# Mutating a minibinder against guanylate kinase

The target was guanylate kinase from Trichodesmium erythraeum, an enzyme that transfers a phosphate from ATP to GMP. Its site for the 70-residue minibinder comprised an exposed helix, neighbouring strands and arginine-bearing loops. The structures are models, and every effect on binding was judged computationally from a predicted interface, not measured.

Target sequence: MQTGKLIVLTGPSGVGKGTLLSCLLHRHPGLAFSVSVTTRSPRPGEVEGKSYFFVDHDQFREMIESEELLEWAEYAGNFYGTPRVPVIENIEQGRSMILEIELQGARQIQRTFPDALRIFILPPSMAELEERLWGRGQDSEEAITKRLQRATEELEAATEFDIQLVNDSIEDTLQNLDKILFHFRE

Starting binder: MDIFERILEKLGSFIRKRIPEPSPAYQYIKKKIFDKDDISLSEILDFARNFLDPEELKVIEEGVEEYKSQ

The two are predicted to dock like this:
């Protein structure tokens, strides 16, 4: 029986990674995504084991020390990570898994799961990325400038990845992703 | 509830009608919409264009235009 593939999507904020992953999961019911571990408290409507695996900070630290996470990062005072065992189980059962992770996590996966296919999603231009970073239109120019600077720095890391894809038309990008993933679906 | 939050609530409601709640796609989208984790107007429109029928899409587009005009 053929094993599945771990696929990692990375790219700067605003490039459309979330929409791409959502569309892929909808088009391919056989793809799995990883339920993250977090130290954040559950919100109304969230379900343990479906939304996240909710743990406290001591438990999370223990998971790091025991190498139970493929990658982890801190965001807004809380930790988030990808649990190793569910990923391995899906892959060994022949189910491919796709992750949306930020650059620092993708660098960790290079060490912790070197067989992963790491894909960097690029904007069609910096001008189009800047427009998308405008967000809700309520942010200061200083905040937008800082986001654009961070995105520029992240784009310099694109060559660390196995594949670079420009996300101009979502449909074209999805067709390219389907072609890239084609081998494991035959 | 402000206009932006109303747009997100409508988008989530429309998506629930089209994508079964137990599916991995729904669970991932729920995380992105309900977490409101830096979702932008352009991403809202991207979700709407890819998942909603034309009538529902128009509702979201009108909401976005209303938000921009305030």
């Amino acid at each position: 029986m053929q094993t599945g593939k771990l696929i990692v999507l990375t790219g700067p904020s605003g490039v459309g990674k979330g929409t791409l992953l959502s569309c892929l999961l909808h088009r391919h019911p056989g793809l799995a995504f990883s339920v993250s571990v977090t130290t954040r408290s559950p919100r109304p409507g969230e379900v343990e084991g479906k939304s996240y695996f909710f743990v406290d900070h001591d438990q999370f630290r223990e998971m790091i020390e025991s190498e139970e996470l493929l990658e982890w990062a801190e965001y807004a005072g809380n930790f988030y990570g990808t649990p190793r065992v569910p990923v391995i189980e899906n892959i060994e059962q022949g189910r491919s898994m796709i992750l949306e992770i930020e650059l620092q996590g993708a660098r960790q996966i290079q060490r912790t799961f070197p067989d992963a296919l790491r894909i960097f999603i690029l904007p069609p231009s910096m001008a189009e990325l800047e427009e998308r970073l405008w967000g809700r239109g309520q942010d200061s120019e200083e905040a937008i400038t800082k986001r654009l600077q961070r995105a520029t720095e992240e784009l310099e890391a694109a060559t660390e990845f196995d594949i670079q894809l420009v996300n101009d038309s979502i449909e074209d990008t999805l067709q390219n992703l389907d072609k890239i993933l084609f081998h494991f679906r035959e | 509830m402000d206009i932006f939050e109303r747009i997100l609530e409508k988008l989530g409601s429309f998506i629930r009608k089209r994508i079964p709640e137990p599916s991995p796609a729904y669970q991932y989208i729920k995380k992105k919409i309900f977490d409101k984790d830096d979702i932008s107007l352009s991403e809202i429109l991207d979700f709407a264009r890819n998942f909603l029928d034309p009538e529902e899409l128009k509702v979201i587009e009108e909401g976005v235009e209303e938000y921009k005009s305030q």

Binder helices 2 and 3 lay against the target helix spanning Gly18 to His26. Binder Tyr28 and Lys32 reached target Glu100, while binder Asp46 paired with target Arg132. Each candidate was made from, and compared with, the reference: the best design so far, initially the starting binder.

## 1. A25V

Binder Ala25, in helix 2, sat against target Leu25 and His26. With valine there, the candidate came out far behind in the prediction and could not be placed reliably. Valine is branched and less comfortable in helices than alanine, so it may have crowded a close-fitting spot.

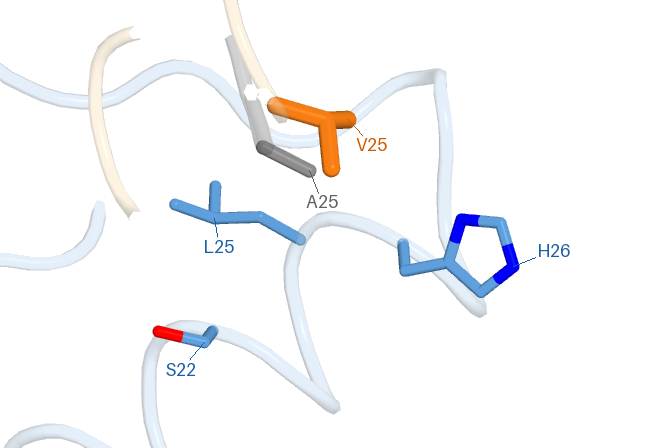
A25V is overlaid on the reference pose near target Ser22, Leu25 and His26, with the old side chain gray, the new one orange and target residues blue. Only one of the repeated predictions is pictured each time, with dashes for its possible hydrogen bonds; the text counts only contacts that most of the models share.

## 2. E43G

Binder Glu43, in helix 3, only grazed target Thr19. Glycine was predicted to diminish binding sharply, leaving no trustworthy bound arrangement. So faint a contact hardly explains the loss, although glycine's flexibility could have loosened the helix.

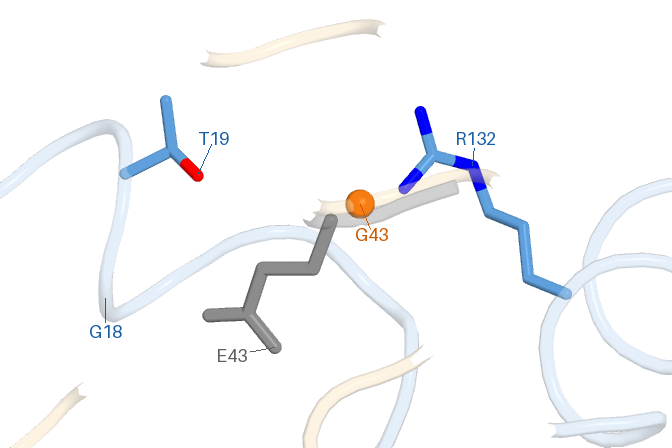
E43G is superimposed on the reference pose beside target Gly18, Thr19 and Arg132.

## 3. A25V and D38S

This candidate changed binder Ala25, which touched target Leu25 and His26, along with binder Asp38, a loop residue without a consistent partner. The predicted effect was strongly negative, and the binder's placement was uncertain. A25V had done similar damage alone, so the result showed only that D38S did not rescue it.

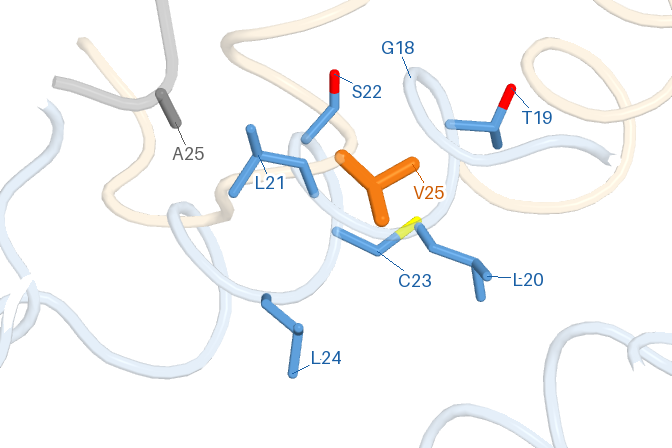
A25V appears on the reference pose with target residues Gly18 through Leu24.

## 4. I29Q

Binder Ile29, in helix 2, rested on target Ser22. The glutamine candidate was predicted to bind much more weakly, and no dependable complex emerged. A polar amide probably made a poor substitute for a hydrocarbon surface where the two helices met.

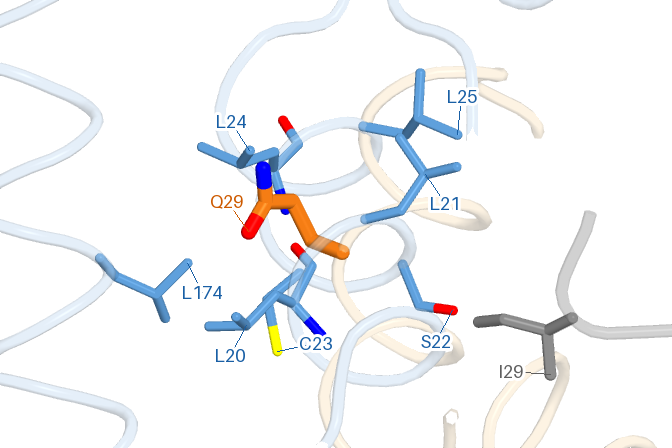
I29Q is laid onto the reference pose near target Leu21, Ser22, Leu25 and Leu174.

## 5. D46W and F51Y

In binder helix 3, Asp46 touched target Thr19 and formed a salt bridge with target Arg132, while binder Phe51 covered target Ser22, Cys23 and His26. The double mutation came out far behind in the prediction, with no convincing placement. Tryptophan removed a charge and added bulk, and tyrosine added a hydroxyl that would need a partner. Either or both could have been responsible.

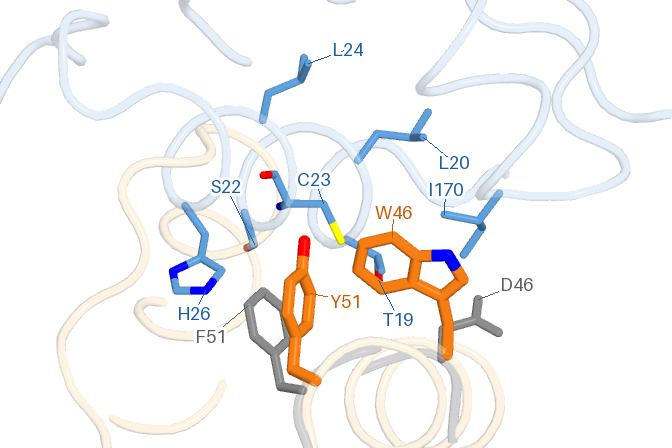
D46W and F51Y are overlaid on the reference pose near target Thr19, Ser22, Cys23, His26 and Ile170.

## 6. E43D

Binder Glu43, at the edge of target Thr19, was shortened to aspartate with its charge intact. The predicted effect was large and negative. Binder Asp43 held no lasting contact, binder Phe47 gained target Gly18, and the backbone hydrogen bond to target Arg43 passed from binder Asp35 to Phe34. These changes do not readily explain the drop. Aspartate and glycine both favor helices less than glutamate, which suggests a structural role.

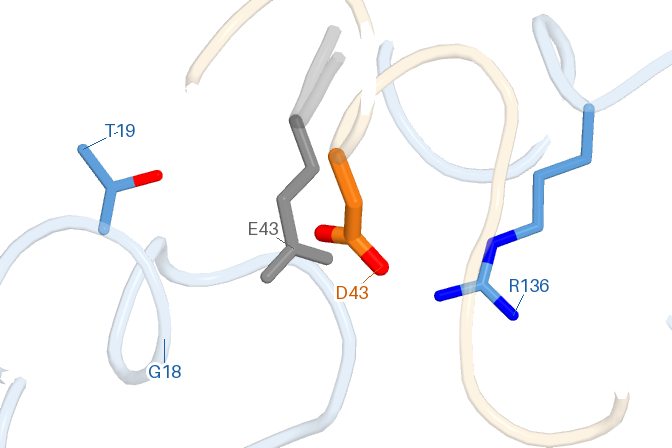
E43D is shown with target Gly18, Thr19 and Arg136.

## 7. D35Y

Binder Asp35, in the loop after helix 2, hydrogen-bonded through its backbone to target Arg43 and lay near the similarly charged target Glu46. Tyrosine left predicted binding essentially unchanged and was not kept. It preserved that bond, added one to the backbone of target Gly45 and leaned on target Glu46. However, binder Asp46 lost its salt bridge to target Arg132, perhaps cancelling the local gains.

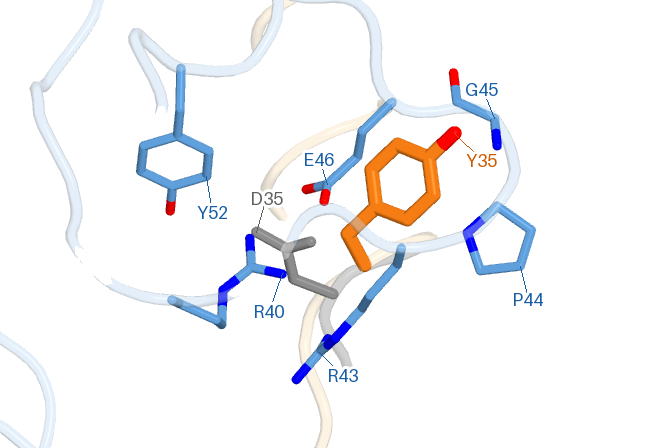
D35Y is drawn among target Arg40, Arg43, Gly45, Glu46 and Tyr52.

## 8. N50Q

Binder Asn50, in helix 3, contacted target Cys23. Lengthening it to glutamine was predicted to diminish binding. The new side chain still met Cys23 and also reached target Ile170, so the contacts leave the result unexplained. The longer amide may have been harder to hold in place.

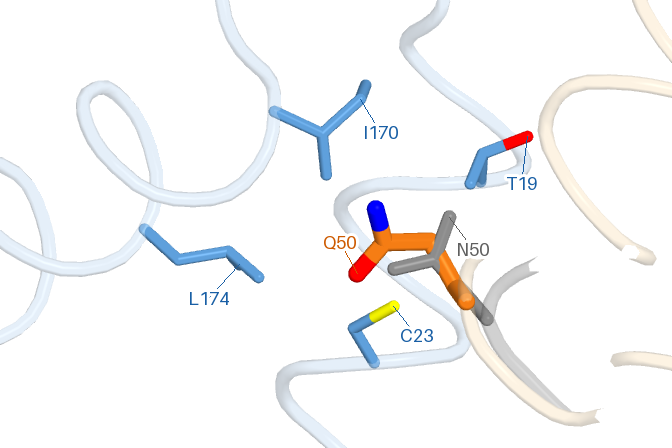
N50Q appears beside target Thr19, Cys23, Ile170 and Leu174.

## 9. I19A and E43D

Binder Ile19, in the loop before helix 2, lay against target His26, and binder Glu43 brushed target Thr19. This candidate was predicted to bind far more weakly, and its bound position was unresolved. Alanine may have given up useful packing, but E43D alone had been enough for a large predicted loss.

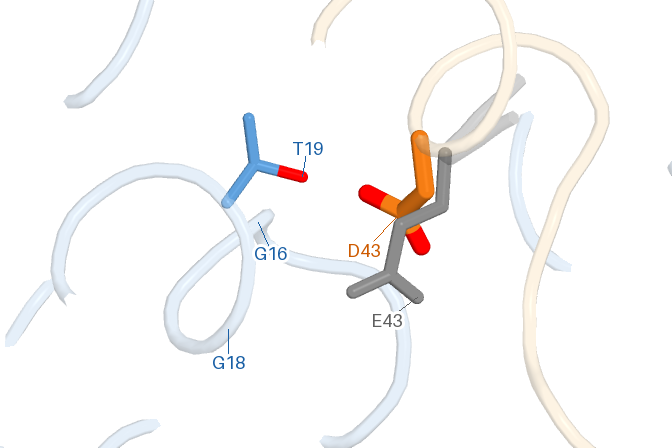
E43D is pictured with target Gly16, Gly18 and Thr19.

## 10. Q27E and S40D

Binder Gln27, in helix 2, skimmed target Phe33, while binder Ser40, just before helix 3, touched target Gly135. With both made acidic, the candidate came out behind in the prediction. Binder Glu27 had no regular partner, and binder Asp40 only just reached target Ser13 and Arg147.

The binder shifted: its Ser42 moved from target Arg132 to Arg136, its Phe4 left Arg136, and its Ile19 left target His26. The added charges may have disturbed the fit without earning a salt bridge.

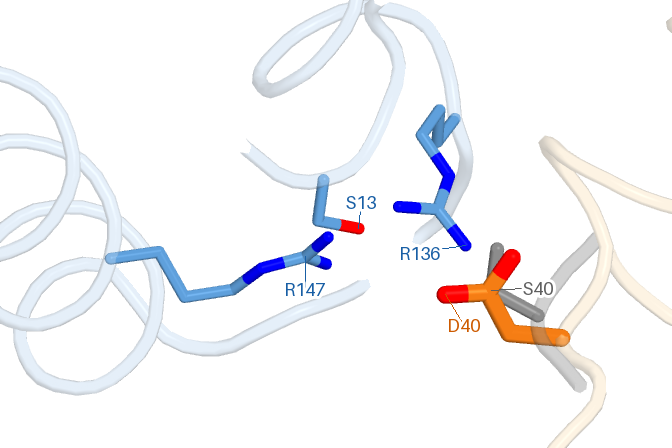
S40D is shown near target Ser13, Arg136 and Arg147, with the old binder laid onto the new pose.

## 11. P24N and S42Q

Binder Pro24, early in helix 2, rested on target Phe33, and binder Ser42, in helix 3, on target Arg132. The candidate came out about level in the prediction, so the reference stayed. Both contacts survived, and binder Asn24 added a hydrogen bond to the backbone of target Leu31.

Elsewhere, binder Phe47 gained target Gly18, binder Ile19 lost target His26, and binder Phe34 took over from Asp35 in bonding to target Arg43. Gains and losses may have balanced.

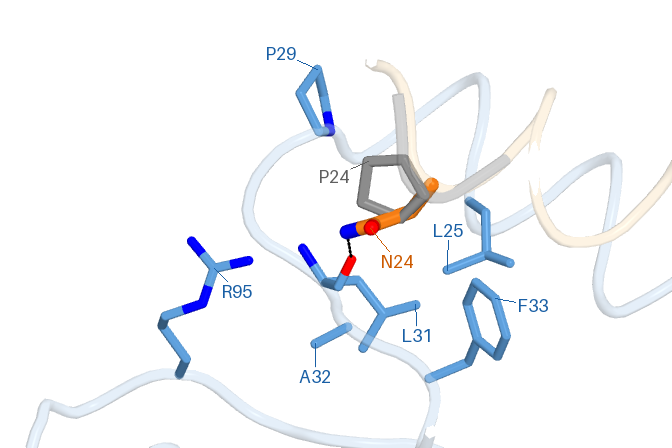
P24N is drawn with target Leu25, Pro29, Leu31 and Phe33.

## 12. Y67L and Q70E

Binder Tyr67, in helix 4, lay against target Arg136, whereas the binder's terminal Gln70 had no persistent contact. Together the mutations were predicted to diminish binding greatly, and no reliable pose was found. Losing an aromatic ring beside arginine is a plausible cause, though the new charge could also have mattered.

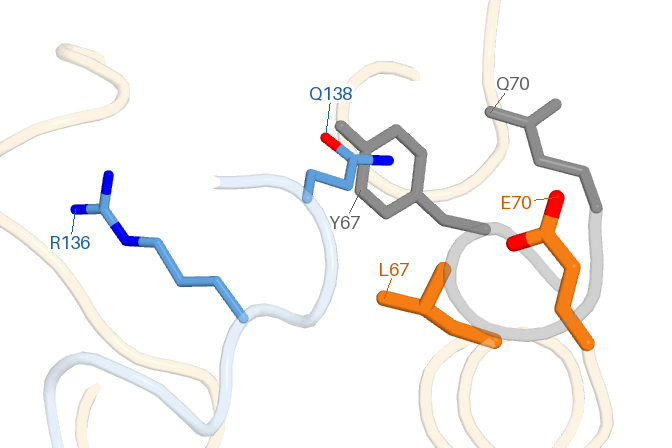
Y67L and Q70E are shown with target Arg136 and Gln138.

## 13. I19H and Y67D

Binder Ile19 and Tyr67 touched target His26 and Arg136, respectively. The predicted effect of replacing both was negative. Binder His19 scarcely reached His26, and binder Asp67 found no stable partner despite its opposite charge to arginine.

The pose moved, bringing binder Pro24 onto target Val35 and Lys50, and binder Gln27 onto that lysine too. Binder Ala25, Lys31 and Asp35 lost their respective links to target His26, Tyr52 and Arg43. One or both original side chains probably helped seat the binder.

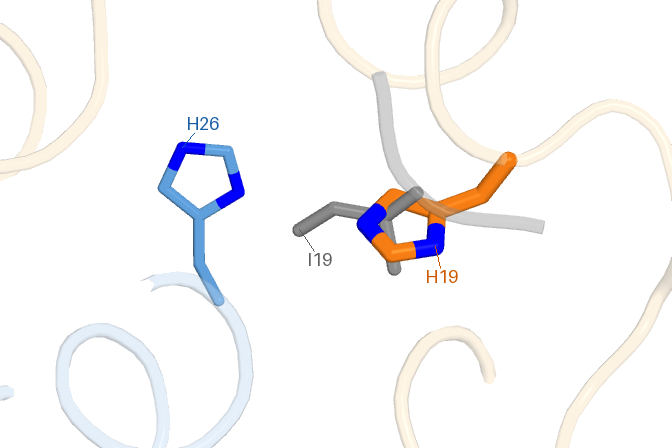
I19H appears beside target His26, with the old binder superimposed on the new pose.

## 14. D46E

Binder Asp46, which touched target Thr19 and paired with target Arg132, was extended by one carbon. The candidate was predicted to bind more weakly. The glutamate met target Thr19 and Ile170 but made no salt bridge, and binder Ser42 also lost target Arg132. Reach apparently mattered here as well as charge.

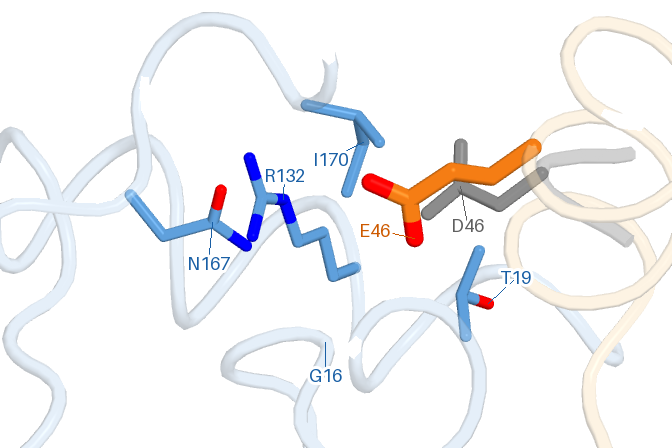
D46E is pictured among target Thr19, Arg132, Asn167 and Ile170.

## 15. K30F

Binder Lys30, in helix 2, made only glancing contact with target Gly45. Phenylalanine was predicted to boost binding greatly, and this candidate became the reference.

The ring itself had no consistent target contact. Instead, binder Phe34 settled against target Gly45 and took over the backbone bond to target Arg43 from binder Asp35. Binder Pro24 gained target Leu25, while binder Phe47 lost target Thr19. The benefit was presumably indirect, perhaps through packing within the binder. The exchanged bond cannot explain it alone, having also appeared in candidates 6 and 11.

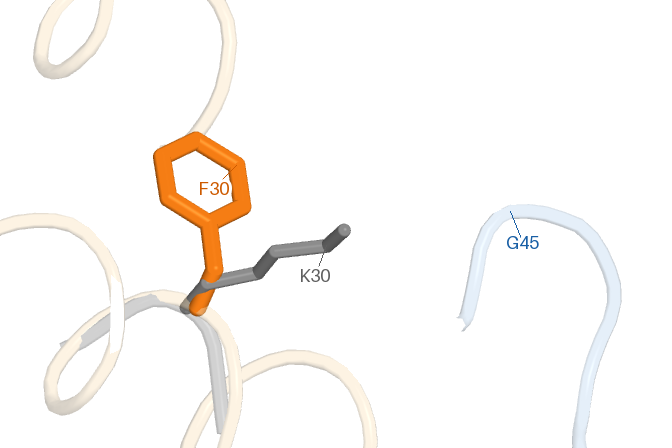
K30F is shown with target Gly45.

## 16. F4Y and P24D

In the K30F reference, binder Phe4 in helix 1 had no sustained target contact, and binder Pro24 touched target Leu25 and Phe33. This pair of mutations came out far behind in the prediction. Binder Tyr4 grazed target Gly135, binder Asp24 kept proline's partners, and binder Asp46 lost a hydrogen bond to target Thr19. A charge beside hydrophobic residues may have been costly, or the tyrosine hydroxyl may have disturbed the binder's fold.

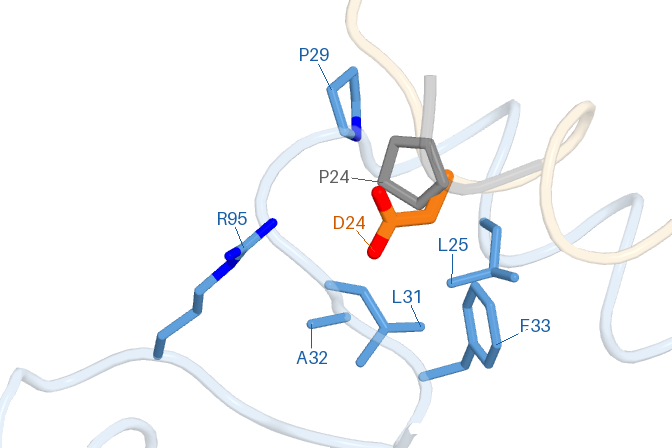
P24D is drawn near target Leu25, Pro29, Leu31 and Phe33.

## 17. P24N and S40L

Binder Pro24 lay on target Leu25 and Phe33, while binder Ser40 lacked a steady partner in this reference. The candidate was predicted to bind more tightly and became the reference, with K30F retained.

Binder Asn24 kept target Leu25 and hydrogen-bonded to the backbone of target Leu31, using an amide donor that proline and aspartate lack. Binder Leu40 made a hydrophobic contact with target Leu133, and binder Gln27 met target Lys50 and bonded to its backbone. Either mutation could have helped, but neither was tested alone, and P24N had been neutral alongside S42Q.

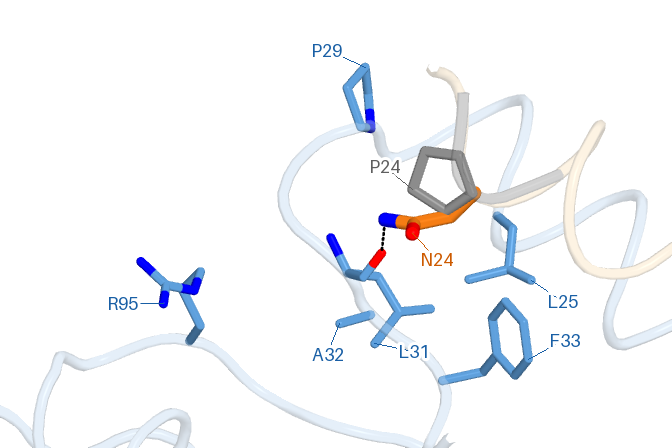
P24N appears with target Leu25, Leu31, Ala32 and Phe33.

## The resulting design and what the target wants

The best design was candidate 17, carrying P24N, K30F and S40L. It came out far ahead of the start in the prediction, with a confidently modelled interface.

Final binder: MDIFERILEKLGSFIRKRIPEPSNAYQYIFKKIFDKDDILLSEILDFARNFLDPEELKVIEEGVEEYKSQ

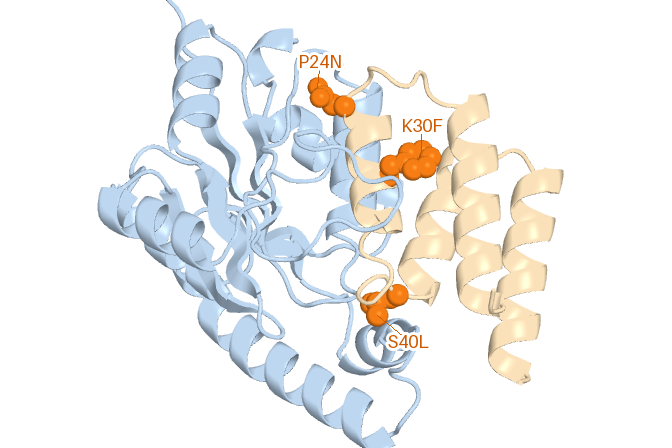
The whole final complex shows the target in pale blue and the binder in pale orange, with the P24N, K30F and S40L side chains as orange spheres.

The predictions favor close, largely nonpolar packing along the target helix from Gly18 to His26. The binder supplied a small Ala25, an aliphatic Ile29 and aromatic Tyr28, Phe47 and Phe51, with the short amide of its Asn50 alongside.

Polar anchors surrounded that patch. Binder Asp46 held target Thr19 and Arg132, and binder Tyr28 and Lys32, never mutated, engaged target Glu100. In the final model, binder Asp2 and Glu5 also paired with target Arg136, binder Asp35 with target Arg40, and binder Asp37 with target Arg43.

Beyond these, the predictions favor phenylalanine at binder position 30 and glutamate at 43, although neither was a steady target contact. They also favor, as a pair, asparagine at binder position 24 facing the backbone of target Leu31 and leucine at 40 facing target Leu133.

They argue against valine at binder position 25, glutamine at 29, weak helix formers at 43 and longer side chains at 46 or 50. Acids at binder positions 24, 27 and 40, and replacements of binder Ile19 or Tyr67, also look best avoided, though that evidence came only from combined mutations.